# Editing an antibody Fv against an immunity repressor

The target is an immunity repressor with this sequence: MATNDQDVALLQQVIAAELRAARARTGRTQEEVADLTGYHRSTVNRLLGGTRKVDVLQLIDLAKALDTTPGEILDAAQREYERKKDTGPDPK

The starting antibody Fv, numbered sequentially along each chain, is: VH: QVQLVQSGAEVKKPGASVKVSCKASGYDITSRPMNWMRQAPGQGLEWMGWINPFLRRTTYADKFQGRVTFTLDTSISTAYMELSRLRSDDTAVYYCARLLRNSHTLDYWGQGTLVTVSS VL: DVVMTQSPLSLPVTLGQPASISCRSSQSFLPDEYESYLHWYLQKPGQSPQLLIYLVSKRFSGVPDRFSGSGSGTDFTLKISRVEAEDVGVYYCMQFLQAPGTFGQGTKLEIK

Modelled complex:
Amino acid sequence: MATNDQDVALLQQVIAAELRAARARTGRTQEEVADLTGYHRSTVNRLLGGTRKVDVLQLIDLAKALDTTPGEILDAAQREYERKKDTGPDPK
Amino acid sequence: QVQLVQSGAEVKKPGASVKVSCKASGYDITSRPMNWMRQAPGQGLEWMGWINPFLRRTTYADKFQGRVTFTLDTSISTAYMELSRLRSDDTAVYYCARLLRNSHTLDYWGQGTLVTVSS
Amino acid sequence: DVVMTQSPLSLPVTLGQPASISCRSSQSFLPDEYESYLHWYLQKPGQSPQLLIYLVSKRFSGVPDRFSGSGSGTDFTLKISRVEAEDVGVYYCMQFLQAPGTFGQGTKLEIK
Repeated sequence: MATNDQDVALLQQVIAAELRAARARTGRTQEEVADLTGYHRSTVNRLLGGTRKVDVLQLIDLAKALDTTPGEILDAAQREYERKKDTGPDPK
Repeated sequence: QVQLVQSGAEVKKPGASVKVSCKASGYDITSRPMNWMRQAPGQGLEWMGWINPFLRRTTYADKFQGRVTFTLDTSISTAYMELSRLRSDDTAVYYCARLLRNSHTLDYWGQGTLVTVSS
Repeated sequence: DVVMTQSPLSLPVTLGQPASISCRSSQSFLPDEYESYLHWYLQKPGQSPQLLIYLVSKRFSGVPDRFSGSGSGTDFTLKISRVEAEDVGVYYCMQFLQAPGTFGQGTKLEIK
């Protein structure tokens, strides 16, 4: 039901931010995450930076490499998305 | 020193299966995906797929899907490739190779295992 | 699948002379989200392939500086500035931008 580009972009950024927070808690570098998952380092960089959408399989793999679960990432992301959407979302 | 030592040559009949081993030394076999390639006589190299021991996930090239299985026994640092329903055009040298960190290339290769499939 | 096309397929060279091998991909390596995952291998007679150049131009450990790689987009080149007897074998380019990883057909380098 995020039917405009701003809502999709916000959710993409919030998911990336939750992944970055999980990475920070582990102390792992992006290079170490790439090694564990077998992803290109540029792919890890883009997914965590929010310049590329995270698909479901990537979320599963990244969550494992970040010592968390897809559910924990999505729950945290949904809460932050709702908070940010309430404080100033457009298109209202 | 990083080494990948493969099992010896095999001769098989069509319809059989073969299981090639690849024993790693000089590094932790679980730290990197292990890749499998083959090379038919007088032909080029063909990537068959890889196993990621951390994710416990395999990826097979479409051509081999349904006939190949990659496994790992971490207690003896050994990767395995099993190819079933062998045909004469499966005659090839089979290689294991380690993934070089995040460059998606192959830095150390096993010595190769010749598998001959003949009637 | 990305198709890698090498030329020439046979390369007789006089000892001490330069050699150049071309590799063309069916898809461009300049997407906004990927590095150029293009690599070069040498398979000497009776041996396993060995890595020479990775990521287009980076020499692997122990590879002499007479080997160099270049290129972008769909066109890549391996150069040997002065061919030595130990350089004989089959040279392969390889892409691993996308699965399945794919190799060129190989270029057999021989001393005349």

Every structure here is computed, and every effect on binding is a prediction drawn from the modelled interface, not a measurement.

Step 1. What does heavy-chain L55S do in CDR-H2? Result: a predicted loss, so the starting antibody remains the working design. The leucine rests against target T37 and D61, and with serine the antibody can no longer be placed on the target with confidence. A small polar side chain probably cannot cover the surface that leucine does.

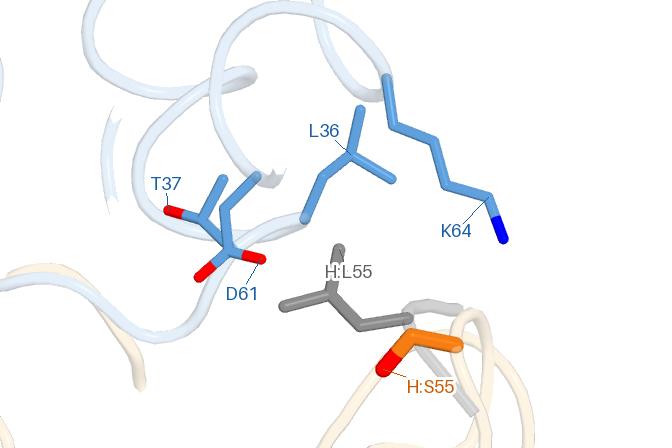
Heavy-chain L55S laid onto the earlier design's pose, with the old side chain gray, the new one orange and target L36, T37, D61 and K64 blue. Here and below, any dashes link polar atoms that lie close in one sampled model; the discussion ignores those that don't recur across predictions.

Step 2. How does light-chain D32Q, in CDR-L1, fare? Result: predicted binding is about the same, and the edit is not kept. The aspartate's backbone hydrogen-bonds to target R46, whereas glutamine makes no consistent contact. Neighboring light-chain E33 picks up a salt bridge with that arginine, which may make up the difference.

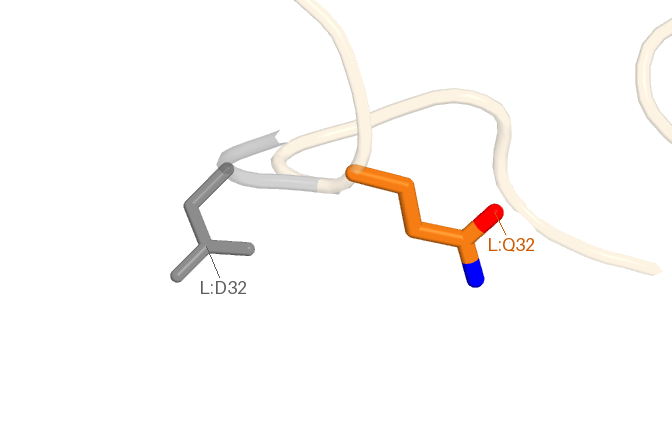
Light-chain D32Q, with the old binder laid onto the new pose and no target residue near enough to draw.

Step 3. What about the next residue along, with light-chain E33D? Result: no real change is predicted, so glutamate stays. It only grazes target S42 and R46, while the shorter aspartate settles against S42. The charge is preserved, and the closer fit to one small residue seems to count for little.

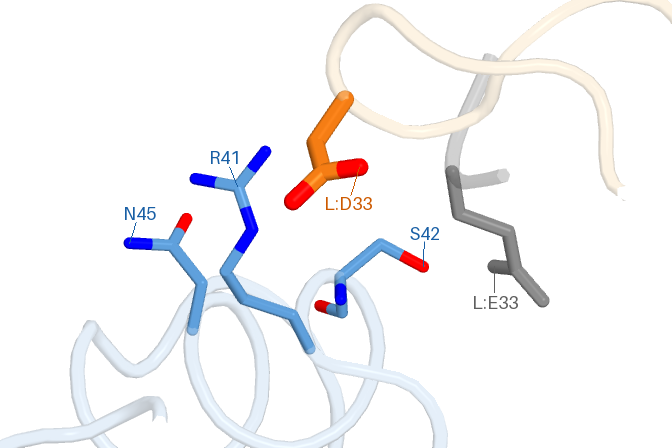
Light-chain E33D near target R41, S42 and N45, with the old binder laid onto the new pose.

Step 4. What happens with heavy-chain F54E in CDR-H2? Result: the prediction is a loss, and the edit is dropped. Phenylalanine lies against target L36, K64 and A65, and its backbone hydrogen-bonds to K64. The glutamate variant has no reliable pose. An acid might look like a partner for lysine, but lysine's long hydrocarbon stem, together with leucine and alanine, probably forms a patch better suited to a nonpolar ring.

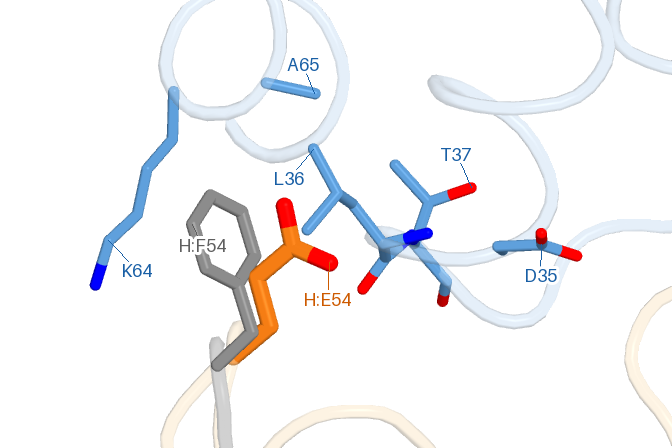
Heavy-chain F54E laid onto the earlier design's pose, beside target D35, L36, T37, K64 and A65.

Step 5. How does light-chain E33Q compare with the working design? Result: it is predicted to be about level and is not adopted. Glutamine keeps glutamate's shape without its charge, and the faint contacts with target S42 and R46 become a faint contact with S42 alone. The charge at this position appears dispensable in this design.

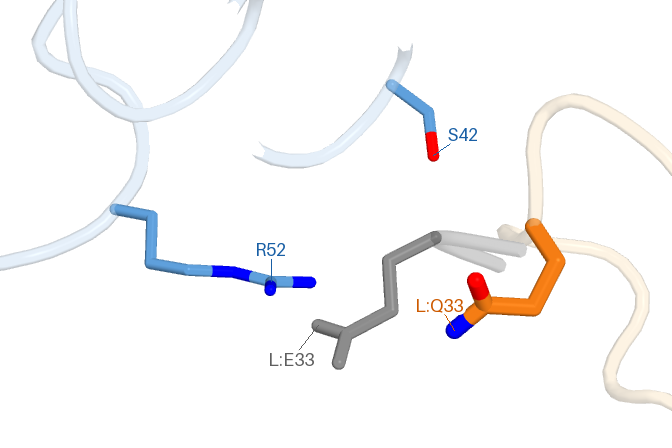
Light-chain E33Q near target S42 and R52, with the old binder laid onto the new pose.

Step 6. What does heavy-chain H104L do in CDR-H3? Result: a predicted loss, so histidine stays. It sits along target G38, Y39 and H40, hydrogen-bonding to H40 and to the backbone of G38. With leucine, the placement of the antibody becomes uncertain. Leucine offers bulk but no side-chain hydrogen bonds, which likely makes it a poor match for this target loop.

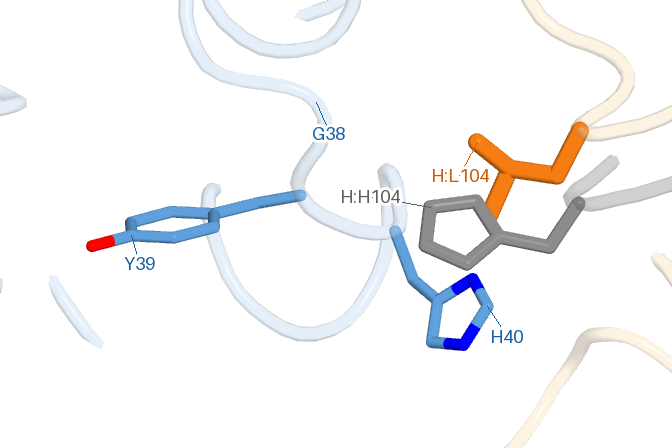
Heavy-chain H104L beside target G38, Y39 and H40.

Step 7. In the same loop, what comes of heavy-chain N102G? Result: a predicted gain, and the edit joins the working design. Asparagine leans on target E31, while glycine instead makes a backbone hydrogen bond to target D35. Heavy-chain R101 now contacts target E31, and light-chain Y37 gains a hydrogen bond to target S42. Glycine's small size and flexibility may let the loop bring its backbone closer to the target helix.

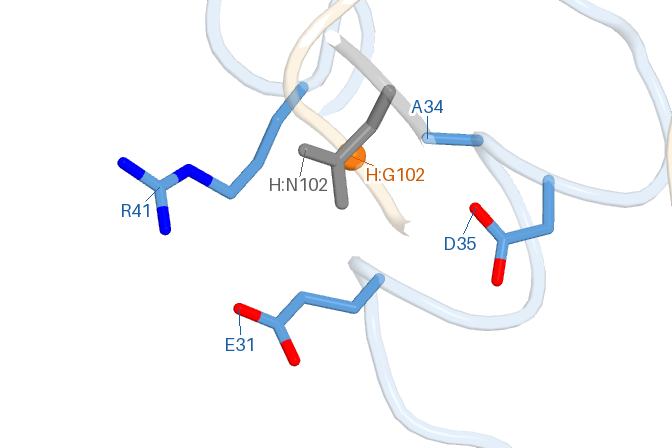
Heavy-chain N102G with target E31, A34, D35 and R41.

Step 8. How does heavy-chain F54L fare? Result: it brings a predicted loss and is set aside. Phenylalanine's contacts with target L36, K64 and A65 give way to a complex with no dependable pose. Since leucine is also hydrophobic, being nonpolar is apparently not enough here, and the ring's size or flat shape may matter too.

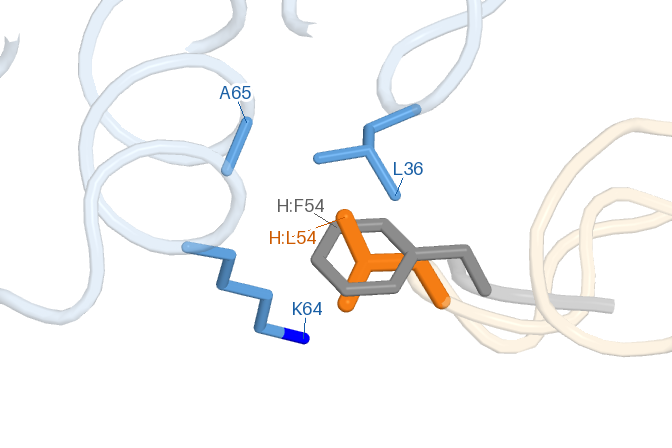
Heavy-chain F54L beside target L36, K64 and A65.

Step 9. What is the effect of heavy-chain R101N in CDR-H3? Result: a large predicted gain, so the working design now carries heavy-chain R101N/N102G. Arginine lies against target E31 and D35 and forms a salt bridge with D35. Asparagine hydrogen-bonds to D35 through its backbone, and heavy-chain R32, in CDR-H1, takes over both the close contact with D35 and the salt bridge. Light-chain Y34 loses its contacts with target S42 and N45, including a hydrogen bond to the latter. A plausible reading is that the two arginines compete for one acid, and that a shorter, neutral residue at 101 allows a better arrangement around it.

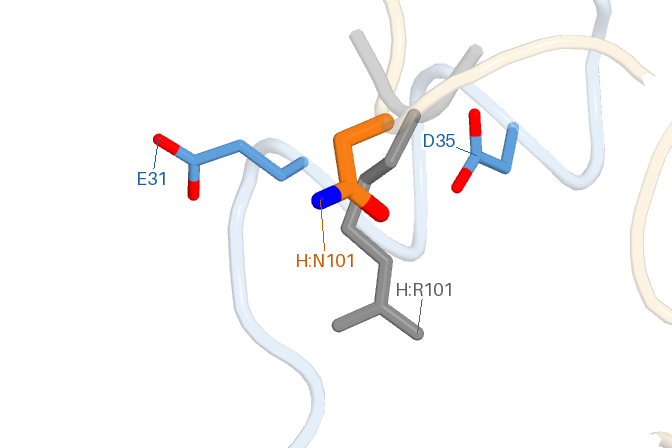
Heavy-chain R101N with target E31 and D35.

Step 10. What does heavy-chain N101K do at the same position? Result: a large predicted loss, and asparagine is retained. Lysine touches target D35 but lacks the backbone hydrogen bond. Heavy-chain R32 loses its contact and salt bridge with D35, and heavy-chain G102 loses a backbone-to-backbone hydrogen bond with target R41. Light-chain E33 gains a hydrogen bond to target S42 and a salt bridge with target R46, evidently too little to compensate. Like arginine, lysine seems to keep heavy-chain R32 from its partner.

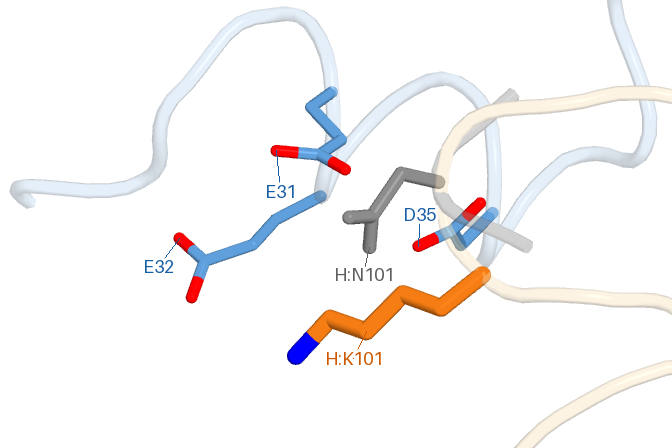
Heavy-chain N101K with target E31, E32 and D35.

Step 11. What follows from light-chain D32K in CDR-L1? Result: a loss is predicted, and the edit is discarded. In the current working design, the aspartate forms a salt bridge with target R46, which lysine only brushes. Light-chain E33 again gains a bridge to that arginine, as in step 2. A positive charge near target R46 may cost more than a neutral glutamine does, though the two edits are made on different working designs.

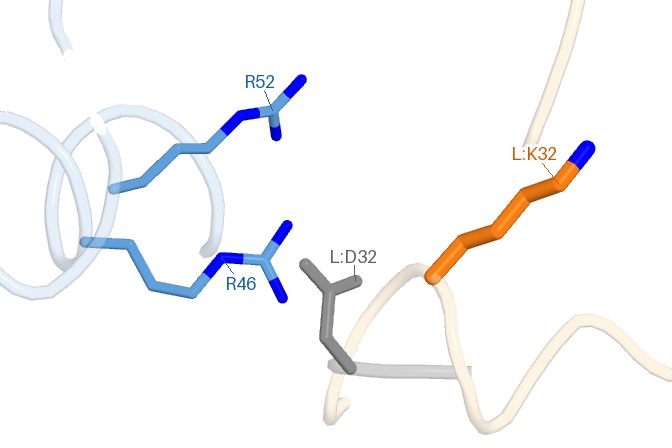
Light-chain D32K near target R46 and R52.

Step 12. How does light-chain E33Y turn out? Result: a predicted loss, leaving the working design as it is. Glutamate now makes only a glancing contact with target R52, and tyrosine skims target H40, S42 and T43. With aspartate and glutamine tolerated earlier, the ring's bulk may be the trouble, but such faint contacts do not settle the cause.

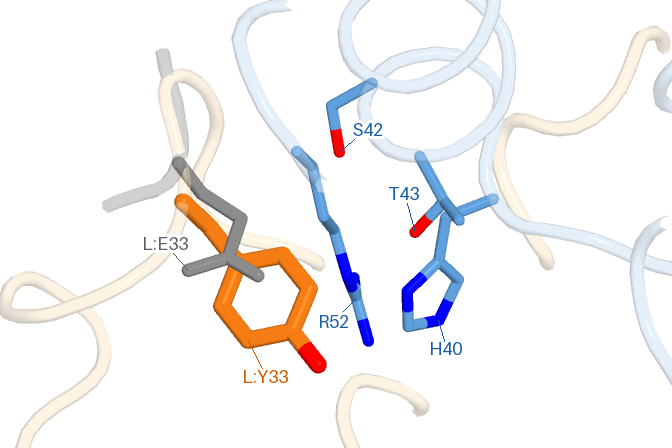
Light-chain E33Y near target H40, S42, T43 and R52.

Step 13. What does light-chain F96Y do in CDR-L3? Result: predicted binding holds roughly steady, and phenylalanine is kept. Both residues hydrogen-bond to target H40 through the backbone, which an added ring hydroxyl need not disturb. Heavy-chain H104 loses its contact with target Y39 at no apparent cost.

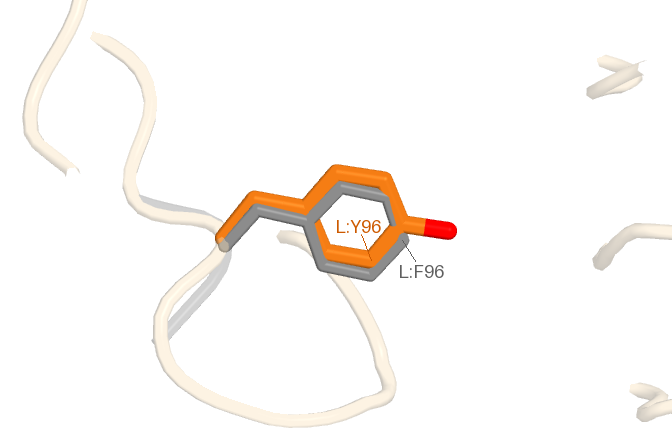
Light-chain F96Y, with no target residue close enough to be shown.

Step 14. What about heavy-chain F54Q? Result: the predicted loss is large, and the edit is rejected. Where phenylalanine covers target L36, K64 and A65, glutamine leaves the complex without a trustworthy pose. Glutamine is uncharged, so the loss with glutamate in step 4 probably reflects more than charge. Both edits put a flexible polar chain in place of the ring.

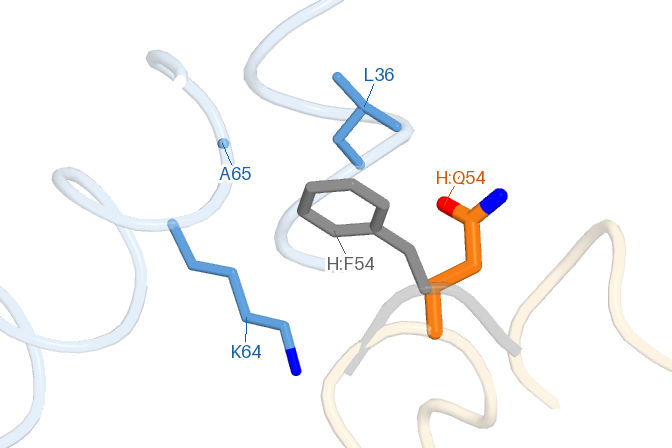
Heavy-chain F54Q beside target L36, K64 and A65.

Step 15. How does heavy-chain H104G fare in CDR-H3? Result: it comes out as a predicted loss and is not carried forward. Histidine hydrogen-bonds to target H40 and the G38 backbone and lies against Y39 and H40, while glycine hardly reaches H40. Heavy-chain P33 gains a contact with target G38, which does not make up for it. Together with the leucine variant, this suggests that histidine's polar ring supplies both fit and hydrogen bonding.

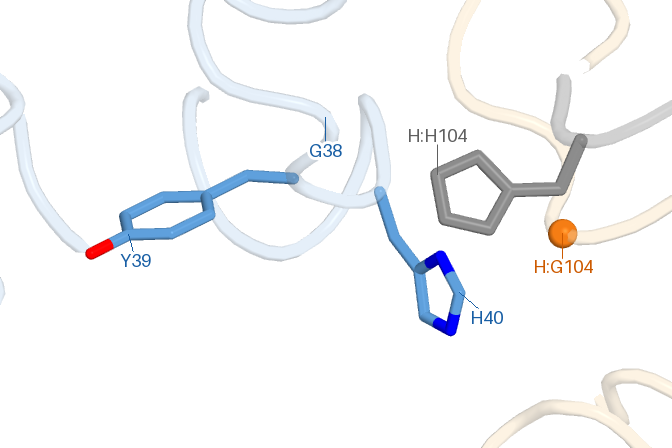
Heavy-chain H104G beside target G38, Y39 and H40.

Step 16. What happens with light-chain F96H? Result: a predicted loss, so phenylalanine remains. The backbone hydrogen bond from position 96 to target H40 survives, but neighboring light-chain L97 loses its own backbone bond to H40. Given that tyrosine is tolerated, a larger, less polar ring may help hold CDR-L3 in shape.

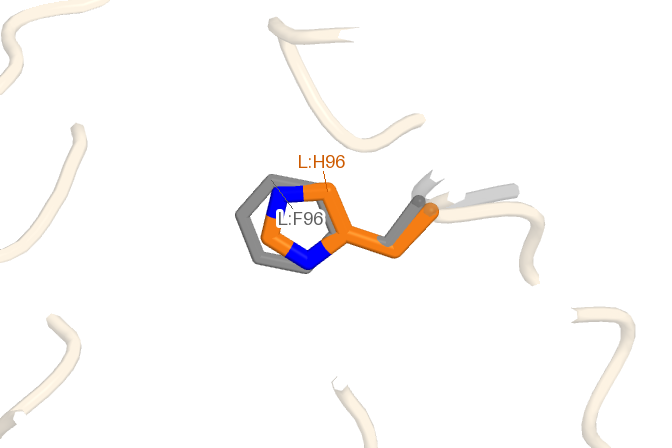
Light-chain F96H, with no target residue within drawing range.

Step 17. What does heavy-chain S31Y bring to CDR-H1? Result: the edit gives a predicted loss and is left out. Serine sits just within reach of target D35 and L36. Tyrosine makes fuller contact with L36, and light-chain E33 gains a hydrogen bond to target S42, but heavy-chain R32 no longer fits closely against target D35. The larger side chain may buy its own contact by disturbing a more valuable neighbor.

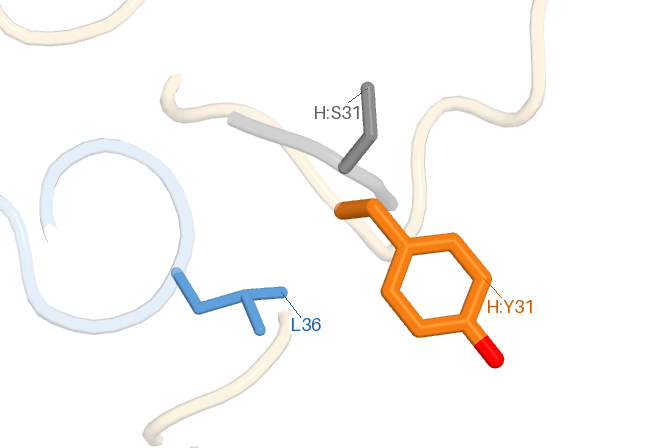
Heavy-chain S31Y next to target L36.

Step 18. How does heavy-chain F54N compare? Result: a predicted loss, and the working design keeps phenylalanine. Asparagine still meets target L36 but gives up the contacts with target K64 and A65, along with the backbone hydrogen bond to K64. Light-chain E33 gains a hydrogen bond to target S42. The small amide appears unable to span the patch that the ring covers.

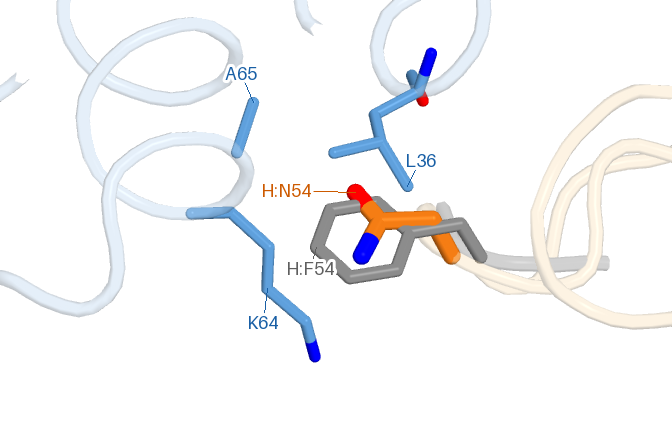
Heavy-chain F54N beside target L36, K64 and A65.

The best design overall carries heavy-chain R101N/N102G, from steps 7 and 9, with the light chain unchanged. It shows a large predicted gain over the start, and its interface is modelled with moderate confidence.

Its sequence is: VH: QVQLVQSGAEVKKPGASVKVSCKASGYDITSRPMNWMRQAPGQGLEWMGWINPFLRRTTYADKFQGRVTFTLDTSISTAYMELSRLRSDDTAVYYCARLLNGSHTLDYWGQGTLVTVSS VL: DVVMTQSPLSLPVTLGQPASISCRSSQSFLPDEYESYLHWYLQKPGQSPQLLIYLVSKRFSGVPDRFSGSGSGTDFTLKISRVEAEDVGVYYCMQFLQAPGTFGQGTKLEIK

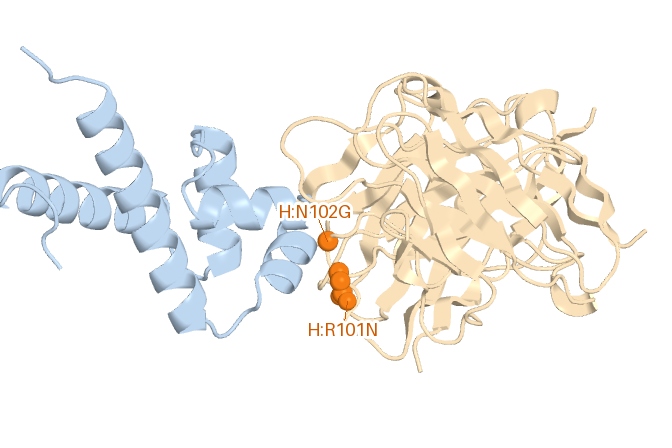
The whole final complex, with the target pale blue, the binder pale orange and heavy-chain R101N/N102G as orange spheres.

What does this target want from a binder? Around target D35, the predictions favor a salt bridge from heavy-chain R32, supported by backbone hydrogen bonds from CDR-H3. That arrangement comes with a short, neutral asparagine at heavy-chain 101 and glycine at 102. Arginine or lysine at 101 is best avoided, however attractive a positive charge looks beside an acidic helix, and so is a bulky tyrosine at heavy-chain 31.

On the patch formed by target L36, K64 and A65, the predictions favor the aromatic ring of heavy-chain F54 over leucine, glutamate, glutamine and asparagine. Beside it, heavy-chain L55 suits target T37 and D61 better than serine does. Heavy-chain N52 hydrogen-bonds to the target backbone and heavy-chain R57 pairs with target D61, though no edit tests either.

Along the target loop from G38 to H40, the favored partner is the hydrogen-bonding ring of heavy-chain H104, which neither leucine nor glycine replaces. The light chain reaches target H40 through Y37 and the backbone of positions 96 and 97, with phenylalanine or tyrosine preferred to histidine at 96. Near target S42 and R46 there is more latitude: the predictions accept an acid or a neutral glutamine at light-chain 32 and 33, but disfavor lysine at 32 and tyrosine at 33.